Design review of a minibinder against a Rhodoferax DUF2384 protein

The target was a DUF2384 domain-containing protein from Rhodoferax sp. Its site was a largely helical surface, with nonpolar side chains bordered by charged residues and proline-bearing loops.

Target sequence: MPVTASVPTTQPDPGIVLAKATLKAATLLGFTGTVLGKVIGLSEASISRIGMGGRPLQPHTKEGELAALLVRTFSALDAMVGNDPQCRLAWLTSHNKALNGTPKDLMQTVQGLVLVTGYLDSMRTKI

Starting binder sequence: MPYRKKMTPKQRKEFKRLAYALASLVEEYLAAYKKGDPEKAEKLAEEIFEVLEELDELPKEAA

Here is the predicted structure of the unmutated complex.
């Protein structure tokens, strides 16, 4: 049997890496699997399988694109409200007059997720 | 562990940097995947994994 001088480096599975990033962001936002599923358009059962490593989250799907937007929303929120996880949670669960809704609820629709992300992006660069 | 340590100001700055890097790398990863550039996508996936490990090494403040 031929033995190559170089063995392919073990690489993170692309679908698993996006799933890990998405689950990390959801956890830091305080989202349940049910809420995460509504944000990215998957059932709670599919979210559970993703969390157990039994299903990848493919980057070329609508769910993958929504997941990337969720990760962006987390980063923008963290930049805006500073270092306090309780401030993040309070912001997400309180009615926001500029958005005309509760950010956590808005994020469970595609249009609402885009609105929240854009709002946070505009706020973090106010200078 | 029942211990929930608060981050120092330095660790919080690092957390912010890592959170921004994570979002940027995920976007670049999707772009590389759409372009059909598997070598770039693989490199970006490795960078994302490293950022996730660094985030996990910071004190846990999960709600």
């Amino acid at each position: 049997m031929p033995v190559t001088a170089s063995v392919p480096t073990t690489q993170p599975d692309p679908g698993i890496v996006l799933a890990k990033a998405t689950l990390k962001a959801a956890t830091l936002l305080g989202f349940t699997g049910t809420v995460l599923g509504k944000v990215i358009g998957l059932s709670e059962a599919s979210i559970s399988r993703i969390g157990m490593g039994g299903r990848p989250l493919q980057p070329h799907t609508k769910e993958g694109e929504l997941a990337a937007l969720l990760v962006r929303t987390f980063s923008a929120l963290d930049a805006m409200v500073g270092n306090d996880p309780q401030c993040r949670l309070a912001w997400l669960t309180s009615h926001n007059k500029a958005l005309n809704g509760t950010p956590k609820d808005l994020m469970q629709t595609v249009q609402g997720l885009v609105l929240v992300t854009g709002y946070l992006d505009s706020m973090r660069t106010k200078i | 562990m029942p211990y929930r340590k608060k981050m120092t100001p330095k660790q919080r700055k690092e957390f912010k940097r890592l959170a921004y890097a994570l979002a940027s790398l995920v976007e670049e990863y999707l772009a590389a995947y759409k372009k059909g550039d598997p070598e770039k996508a693989e490199k970006l996936a490795e960078e994302i994994f490293e950022v996730l490990e660094e985030l996990d090494e910071l004190p846990k403040e999960a709600a």

All structures and binding outcomes here were computed, and none is an experimental finding.

The 63-residue binder met the target with two helices. The first ran from target Asn83 past Phe74 and Val71 to Pro59, and the second lay against target Val17, Ala21 and Lys24. Each mutant was made from, and compared with, the best design so far, called the template.

1. The first mutant had threonine in place of Ala45, which touched target Val17, and arginine in place of Glu61, which touched target Pro85. The predicted binding call was essentially no change, and the template stayed. Thr45 still met target Val17, while Arg61 had no lasting partner, suggesting that the Pro85 contact mattered little.

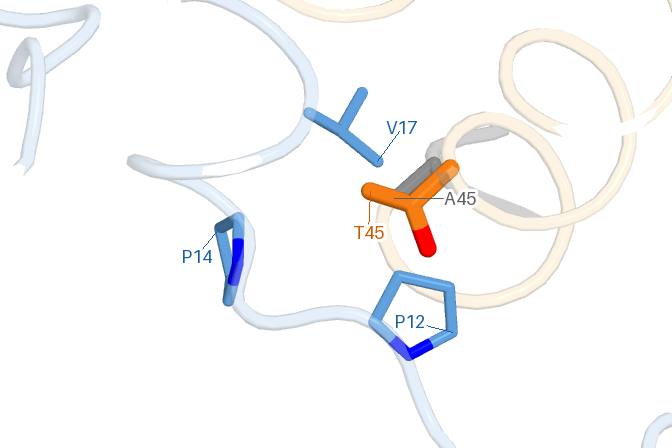
Threonine in place of Ala45 near target Pro12, Pro14 and Val17, with the old side chain gray, the new one orange and target residues blue. In every panel, a dashed line is a polar contact in that particular model; the text counts only contacts that most of the models share.

2. Threonine went in place of Ala19, which touched target Phe74 and made a backbone hydrogen bond with Ser75, and leucine in place of Tyr33, which lay against target Pro14 and Pro59. Computed against the template, binding was about flat, and neither edit was kept. Thr19 retained alanine's contacts and added a hydrogen bond to target Asp78. Leu33 lost target Pro59, and binder Tyr29 and Leu30 also shed contacts, so gains and losses may have cancelled.

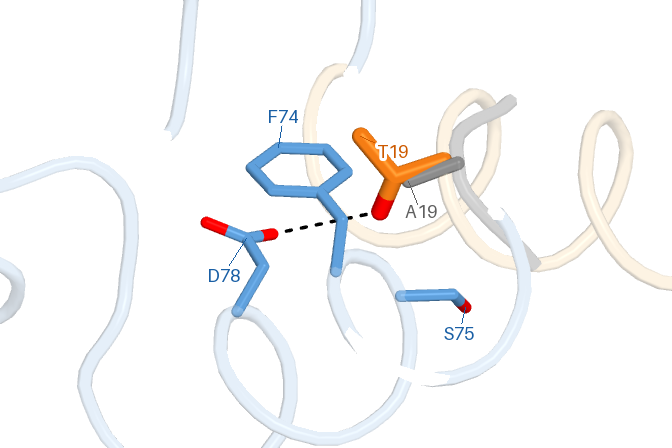
Threonine in place of Ala19, with target Phe74, Ser75 and Asp78.

3. This mutant carried lysine in place of Arg12 and glutamate in place of both Lys16 and Ala19. The old residues met target Asn83, Ala79 and Phe74, respectively. The edits greatly weakened predicted binding. Lys12 bonded to the backbone of target Gly82, Glu16 only grazed the target, and binder Phe15 lost target Phe74 and Asp78. Glu19 sat close to that aspartate, making charge repulsion a plausible contributor.

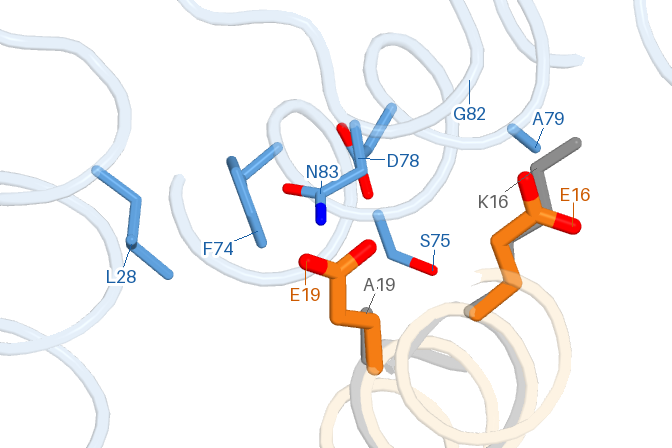
Glutamate in place of Ala19 and Lys16, near target Phe74, Asp78 and Ala79.

4. Serine went in place of Arg12, methionine in place of Ala23 and valine in place of Leu52. Arg12 had touched target Asn83, Ala23 target Val71, and Leu52 target Lys20, Ala21 and Lys24. Put simply, the binder was predicted to stick less tightly. Ser12 made a backbone hydrogen bond with target Asn83, Met23 traded target Val71 for Arg72, Ser75 and Arg124, and Val52 reached only target Lys24. Shortening position 52 or crowding position 23 could each have hurt.

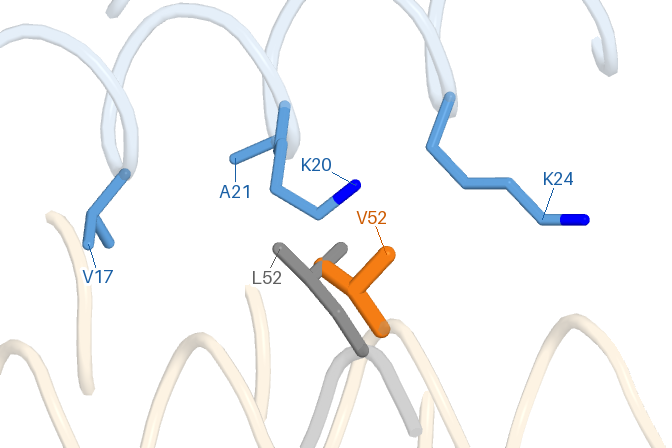
Valine in place of Leu52, with target Val17, Lys20, Ala21 and Lys24.

5. The edits were valine in place of Leu30, which touched target Leu18 and Pro59, and glutamate in place of Pro38, which had no regular target partner. Compared with the template, the mutant's modelled binding was judged better, and it became the new template. Val30 kept only target Pro59, binder Lys34 gained target His60, and binder Tyr20 eased away from target Arg124. The smaller residue may have let the helix settle differently, but the contacts did not clearly explain the gain.

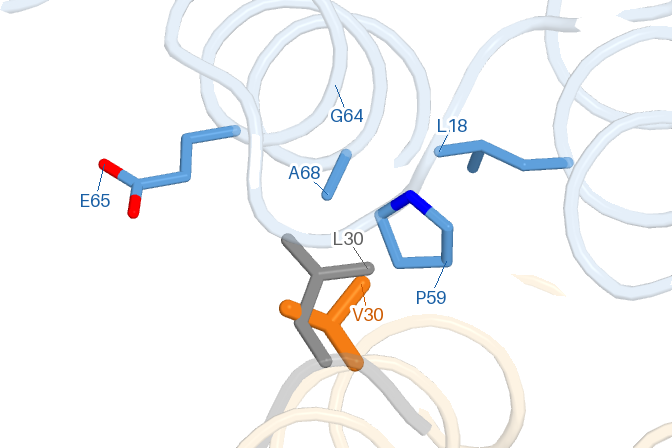
Valine in place of Leu30, among target Leu18, Pro59, Glu65 and Ala68.

6. Alanine went in place of Tyr20, tyrosine in place of Ala23 and methionine in place of Leu55. Tyr20 had brushed target Ser75 and Arg124, Ala23 had met target Val71, and Leu55 target Lys24. These edits within the binding region disfavored predicted binding. Ala20 only skimmed target Ser75, and Met55 added target Phe74. Tyr23 left target Val71 for Ser75 and Arg72, hydrogen bonding to the arginine, while binder Glu27 stopped resting against it. The large ring may have intruded on that pairing.

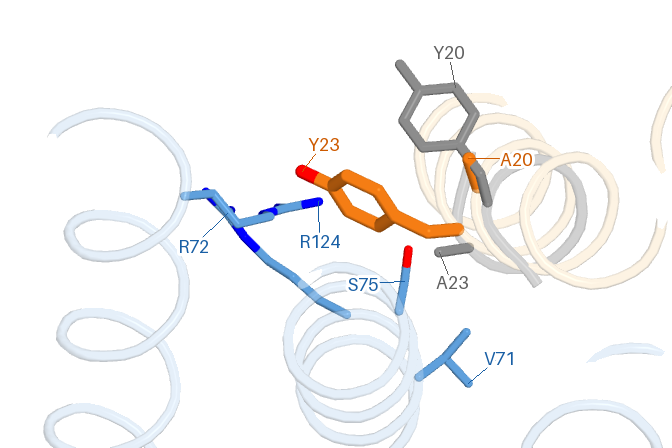
Tyrosine in place of Ala23 and alanine in place of Tyr20, with target Val71, Arg72, Ser75 and Arg124.

7. This mutant had phenylalanine in place of Arg12, glutamine in place of Leu55 and valine in place of Ala63. The old residues touched target Asn83, Lys24 and, faintly, Pro85, respectively. The computed binding call was a large loss. The mutant could not be placed reliably on the target, so no contacts were available to explain the result.

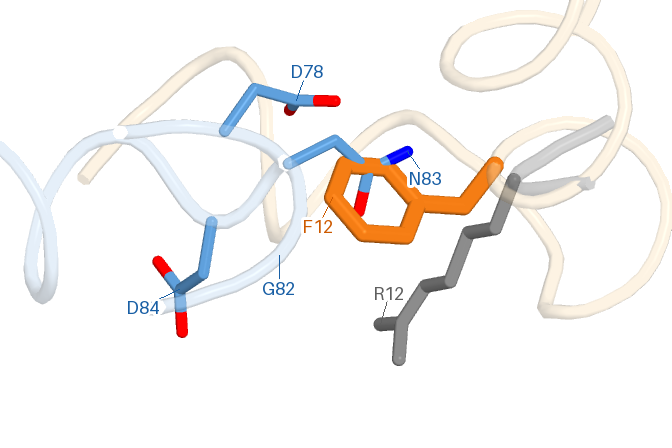
Phenylalanine in place of Arg12, overlaid on the template's pose near target Asp78, Gly82, Asn83 and Asp84.

8. Leucine went in place of Phe49, arginine in place of Glu50 and glutamate in place of binder Pro59. Only Phe49 had held steady contacts, with target Pro12, Val17 and Lys20. Computed against the template, the outcome was positive for binding, and all three edits were carried forward. Leu49 kept target Val17 and Lys20, Arg50 stayed off the interface, and Glu59 formed a salt bridge with target Lys24. A second acid beside that lysine, joining binder Asp56, plausibly helped.

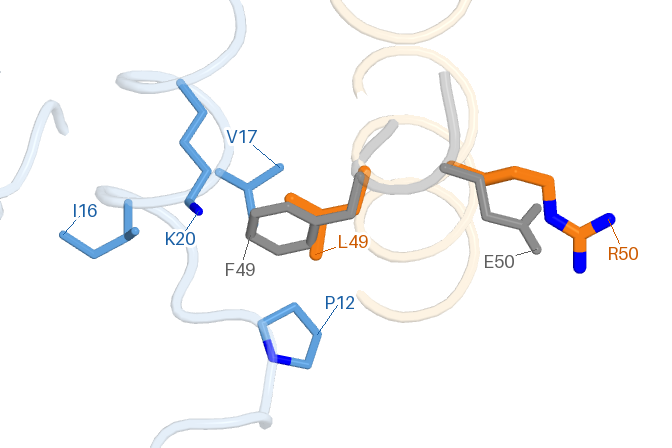
Leucine in place of Phe49 and arginine in place of Glu50, with target Pro12, Val17 and Lys20.

9. The edits were arginine in place of Lys16, tryptophan in place of Leu22 and asparagine in place of Tyr29. Lys16 had touched target Ala79, and Leu22 target Val71. Tyr29 had covered target Pro14, Val17 and Pro59, hydrogen bonding to the Pro14 backbone. Together the edits weakened modelled binding. Arg16 kept target Ala79 and Trp22 spread to target Ala21, Lys24, Ala25, Leu28 and Phe74, but Asn29 hardly reached the prolines. Either losing the ring at 29 outweighed the added contacts, or tryptophan was perhaps too bulky.

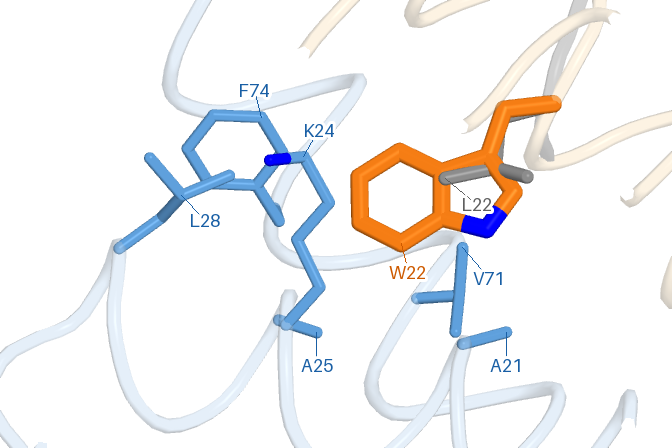
Tryptophan in place of Leu22, among target Ala21, Lys24, Leu28, Val71 and Phe74.

10. Glutamate went in place of Arg4, a loop residue with no steady partner, arginine in place of Lys16, beside target Ala79, and phenylalanine in place of Tyr29, over target Pro14, Val17 and Pro59. The binder was expected to stick more tightly, and this mutant became the template. Glu4 remained unengaged, and Arg16 only brushed target Asp78 and Ala79. Phe29 kept both target prolines without the hydrogen bond, suggesting that the ring mattered more than the hydroxyl, though no edit was isolated.

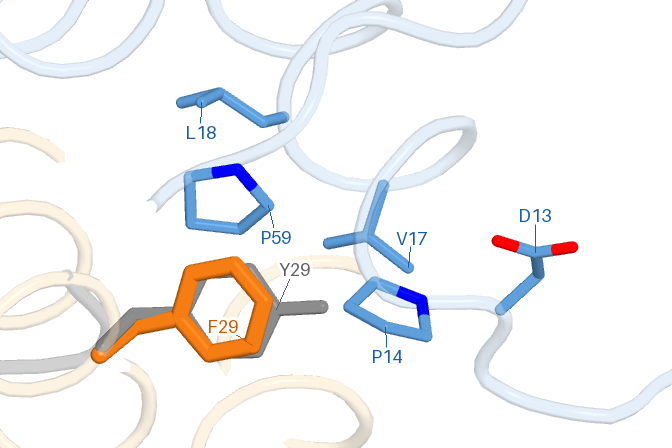
Phenylalanine in place of Tyr29, with target Pro14, Val17, Leu18 and Pro59.

11. This mutant had arginine in place of Met7, leucine in place of Ala23 and arginine in place of Glu59. Met7 had grazed target Asn83, Ala23 had touched target Val71, and Glu59 had paired with target Lys24. Set against the template, its predicted binding was judged far worse. Arg7 bonded to the target Asn83 backbone, Leu23 moved to target Ala76, and Arg59 paired with target Asp78. Binder Phe15 lost target Leu28 and Phe74. The binder seemed to have shifted, perhaps through bulk at 23 or the reversed charge at 59.

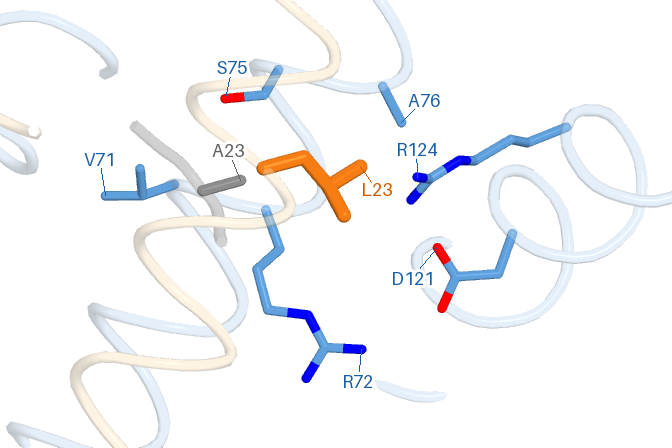
Leucine in place of Ala23, near target Val71, Arg72, Ser75 and Ala76.

12. Phenylalanine went in place of Arg12, valine in place of Ala45 and isoleucine in place of Glu46. In this template Arg12 made a salt bridge and a hydrogen bond with target Asp78 and touched Gly82 and Asn83. Ala45 met target Pro12 and Val17, and Glu46 target Pro12. These interface edits disfavored computed binding. Phe12 kept only target Asn83, Val45 met target Pro14 and Val17, and Ile46 merely skimmed target Gln11. Losing the polar links to target Asp78 was one likely cost.

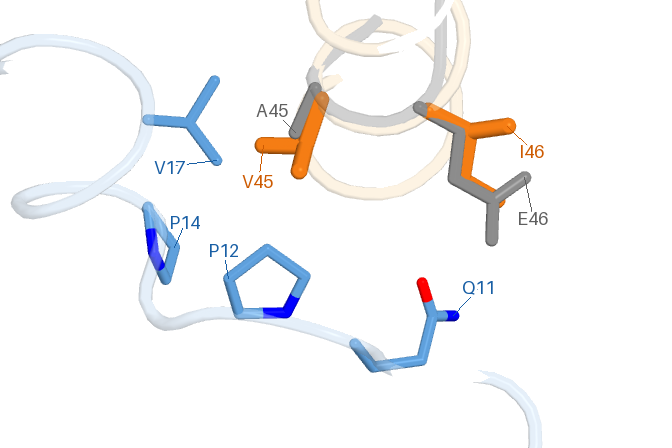
Valine in place of Ala45 and isoleucine in place of Glu46, with target Gln11, Pro12, Pro14 and Val17.

13. The edits were asparagine in place of Arg12, tyrosine in place of Arg16 and glutamine in place of Ala19. Arg12 had paired with target Asp78, Arg16 had brushed target Asp78 and Ala79, and Ala19 had met target Phe74 and Ser75. The predicted binding call was a loss. Asn12 hydrogen bonded to target Asn83, and Tyr16 rested on target Ala79. The salt bridge was gone, however, as was the backbone hydrogen bond from position 19 to target Ser75, and either could have mattered.

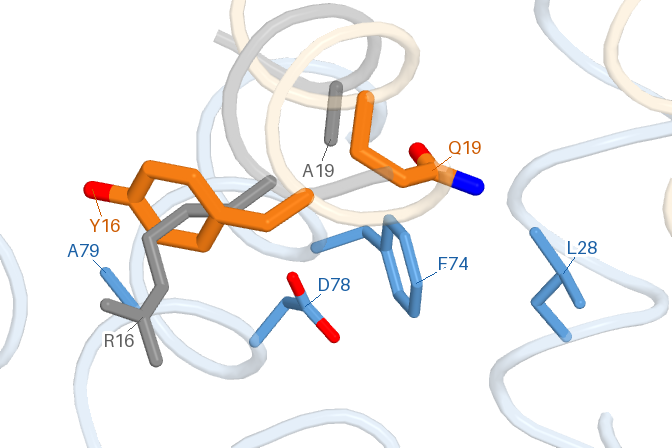
Glutamine in place of Ala19 and tyrosine in place of Arg16, near target Phe74, Asp78 and Ala79.

14. Methionine went in place of Phe15, which lay against target Leu28, Phe74 and Asp78, and phenylalanine in place of Leu49, which touched target Val17 and Lys20. Computed against the template, the outcome was negative for binding. Phe49 added target Pro12, while Met15 met only target Leu28 and Asn83. A flexible chain probably replaced the aromatic contact with target Phe74 poorly, although restoring Phe49 may also have contributed.

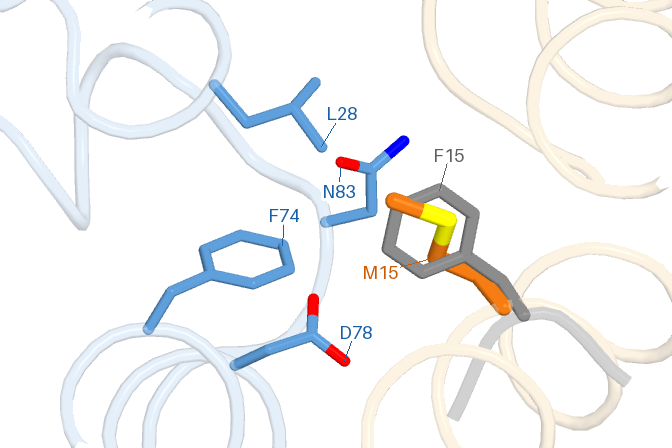
Methionine in place of Phe15, with target Leu28, Phe74, Asp78 and Asn83.

15. This mutant carried threonine in place of Ala41, arginine in place of Glu46 and isoleucine in place of Leu55. Ala41 had lacked a steady partner, Glu46 had touched target Pro12, and Leu55 had grazed target Lys24. The edits improved predicted binding and entered the template. Thr41 reached target Pro14, Arg46 kept target Pro12 and hydrogen bonded to the Thr10 backbone, and Ile55 remained marginal. Binder Phe29 gained target Val17, and binder Tyr33 bonded to target Gln58. Fuller engagement of the target's N-terminal loop was a plausible reason.

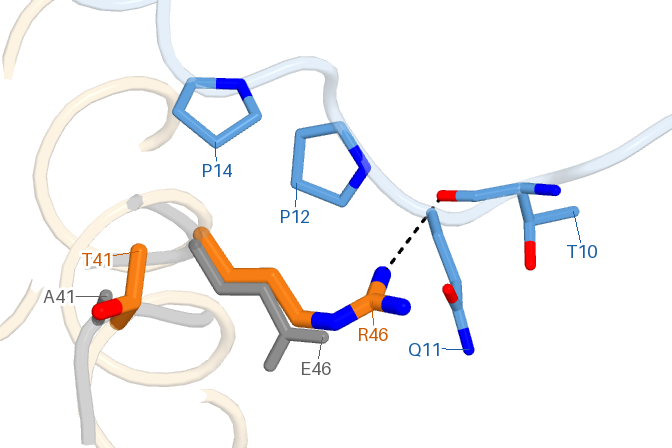
Arginine in place of Glu46 and threonine in place of Ala41, along target Thr10, Gln11, Pro12 and Pro14.

16. Tyrosine went in place of Phe15, and isoleucine in place of both Ala19 and Val26. Phe15 had touched target Leu28, Phe74, Asp78 and Asn83, Ala19 target Ser75 and Asp78, and Val26 target Ala68. Put simply, the binder was predicted to hold on much less tightly. Ile19 met target Phe74 and Ser75 without the backbone hydrogen bond, and Ile26 added target Leu18 and Ala21. Tyr15 kept only target Asn83, and binder Ala23 lost target Val71, as though the added bulk had pried the helix out of position.

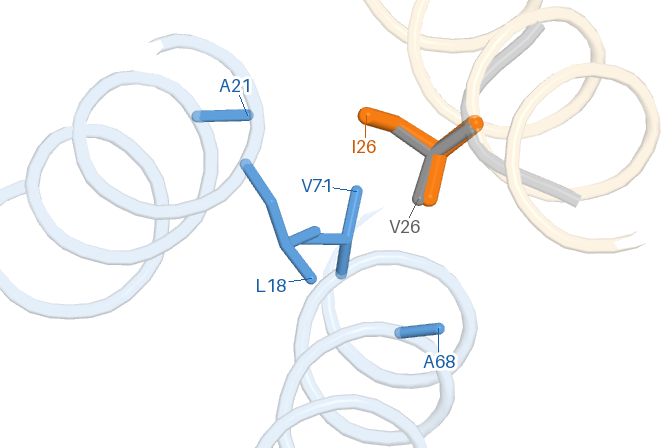
Isoleucine in place of Val26, among target Leu18, Ala21, Ala68 and Val71.

17. The edits were leucine in place of Phe15 and alanine in place of both Lys34 and Leu49. Phe15 had covered the patch around target Phe74, Lys34 had touched target His60 and paired with Glu65, and Leu49 had met target Pro12 and Val17. Against the template, modelled binding was judged far worse. Leu15 scarcely reached target Asp78, neither alanine held a contact, and binder Phe29 and Val30 lost target Val17 and Pro59, respectively. Trimming separate anchors at once probably explained the size of the loss.

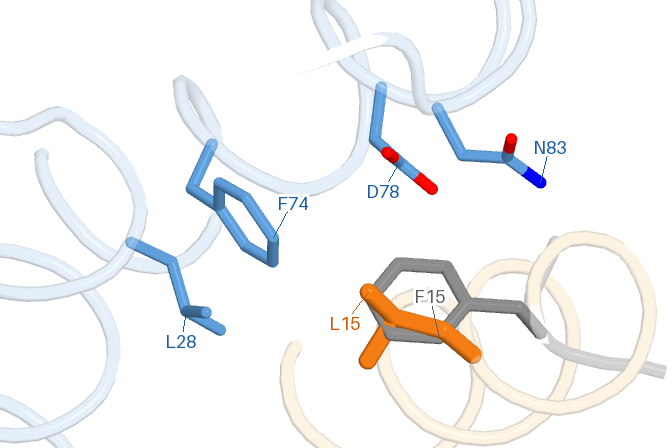
Leucine in place of Phe15, with target Leu28, Phe74, Asp78 and Asn83.

The best design overall was mutant 15, which also carried the edits of mutants 5, 8 and 10. Its predicted binding was far better than the starting design's, and its interface was modelled with confidence.

Final binder sequence: MPYEKKMTPKQRKEFRRLAYALASLVEEFVAAYKKGDEEKTEKLAREILRVLEEIDELEKEAA

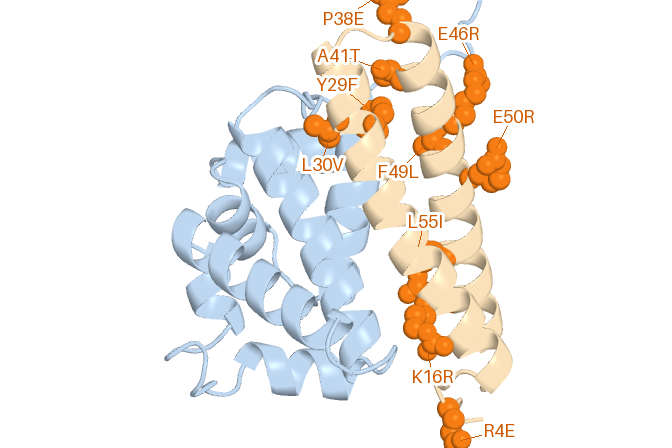
The whole final complex, with the target pale blue, the binder pale orange and side chains that differ from the start as orange spheres.

Because edits always came in groups, the preferences at single positions remained inferences. On the binder's first helix, the predictions favored phenylalanine at 15 against target Leu28 and Phe74, and an aromatic ring at 29, beside Val30, over target Pro14 and Pro59. Between them they favored small residues, with alanine at 23 and alanine or threonine at 19. On the second helix, leucines at 49 and 52 suited the stretch from target Val17 to Lys24, while Thr41 and Arg46 engaged the target's N-terminal loop.

The favored designs also matched charges, with binder Glu27 at target Arg72, binder Lys34 at target Glu65, and binder Asp56 and Glu59 at target Lys24. The predictions disfavored every mutant that replaced binder Arg12 or Phe15, enlarged Ala23, shortened Leu49 or Leu52, or put anything larger than threonine at 19, including an acid beside target Asp78.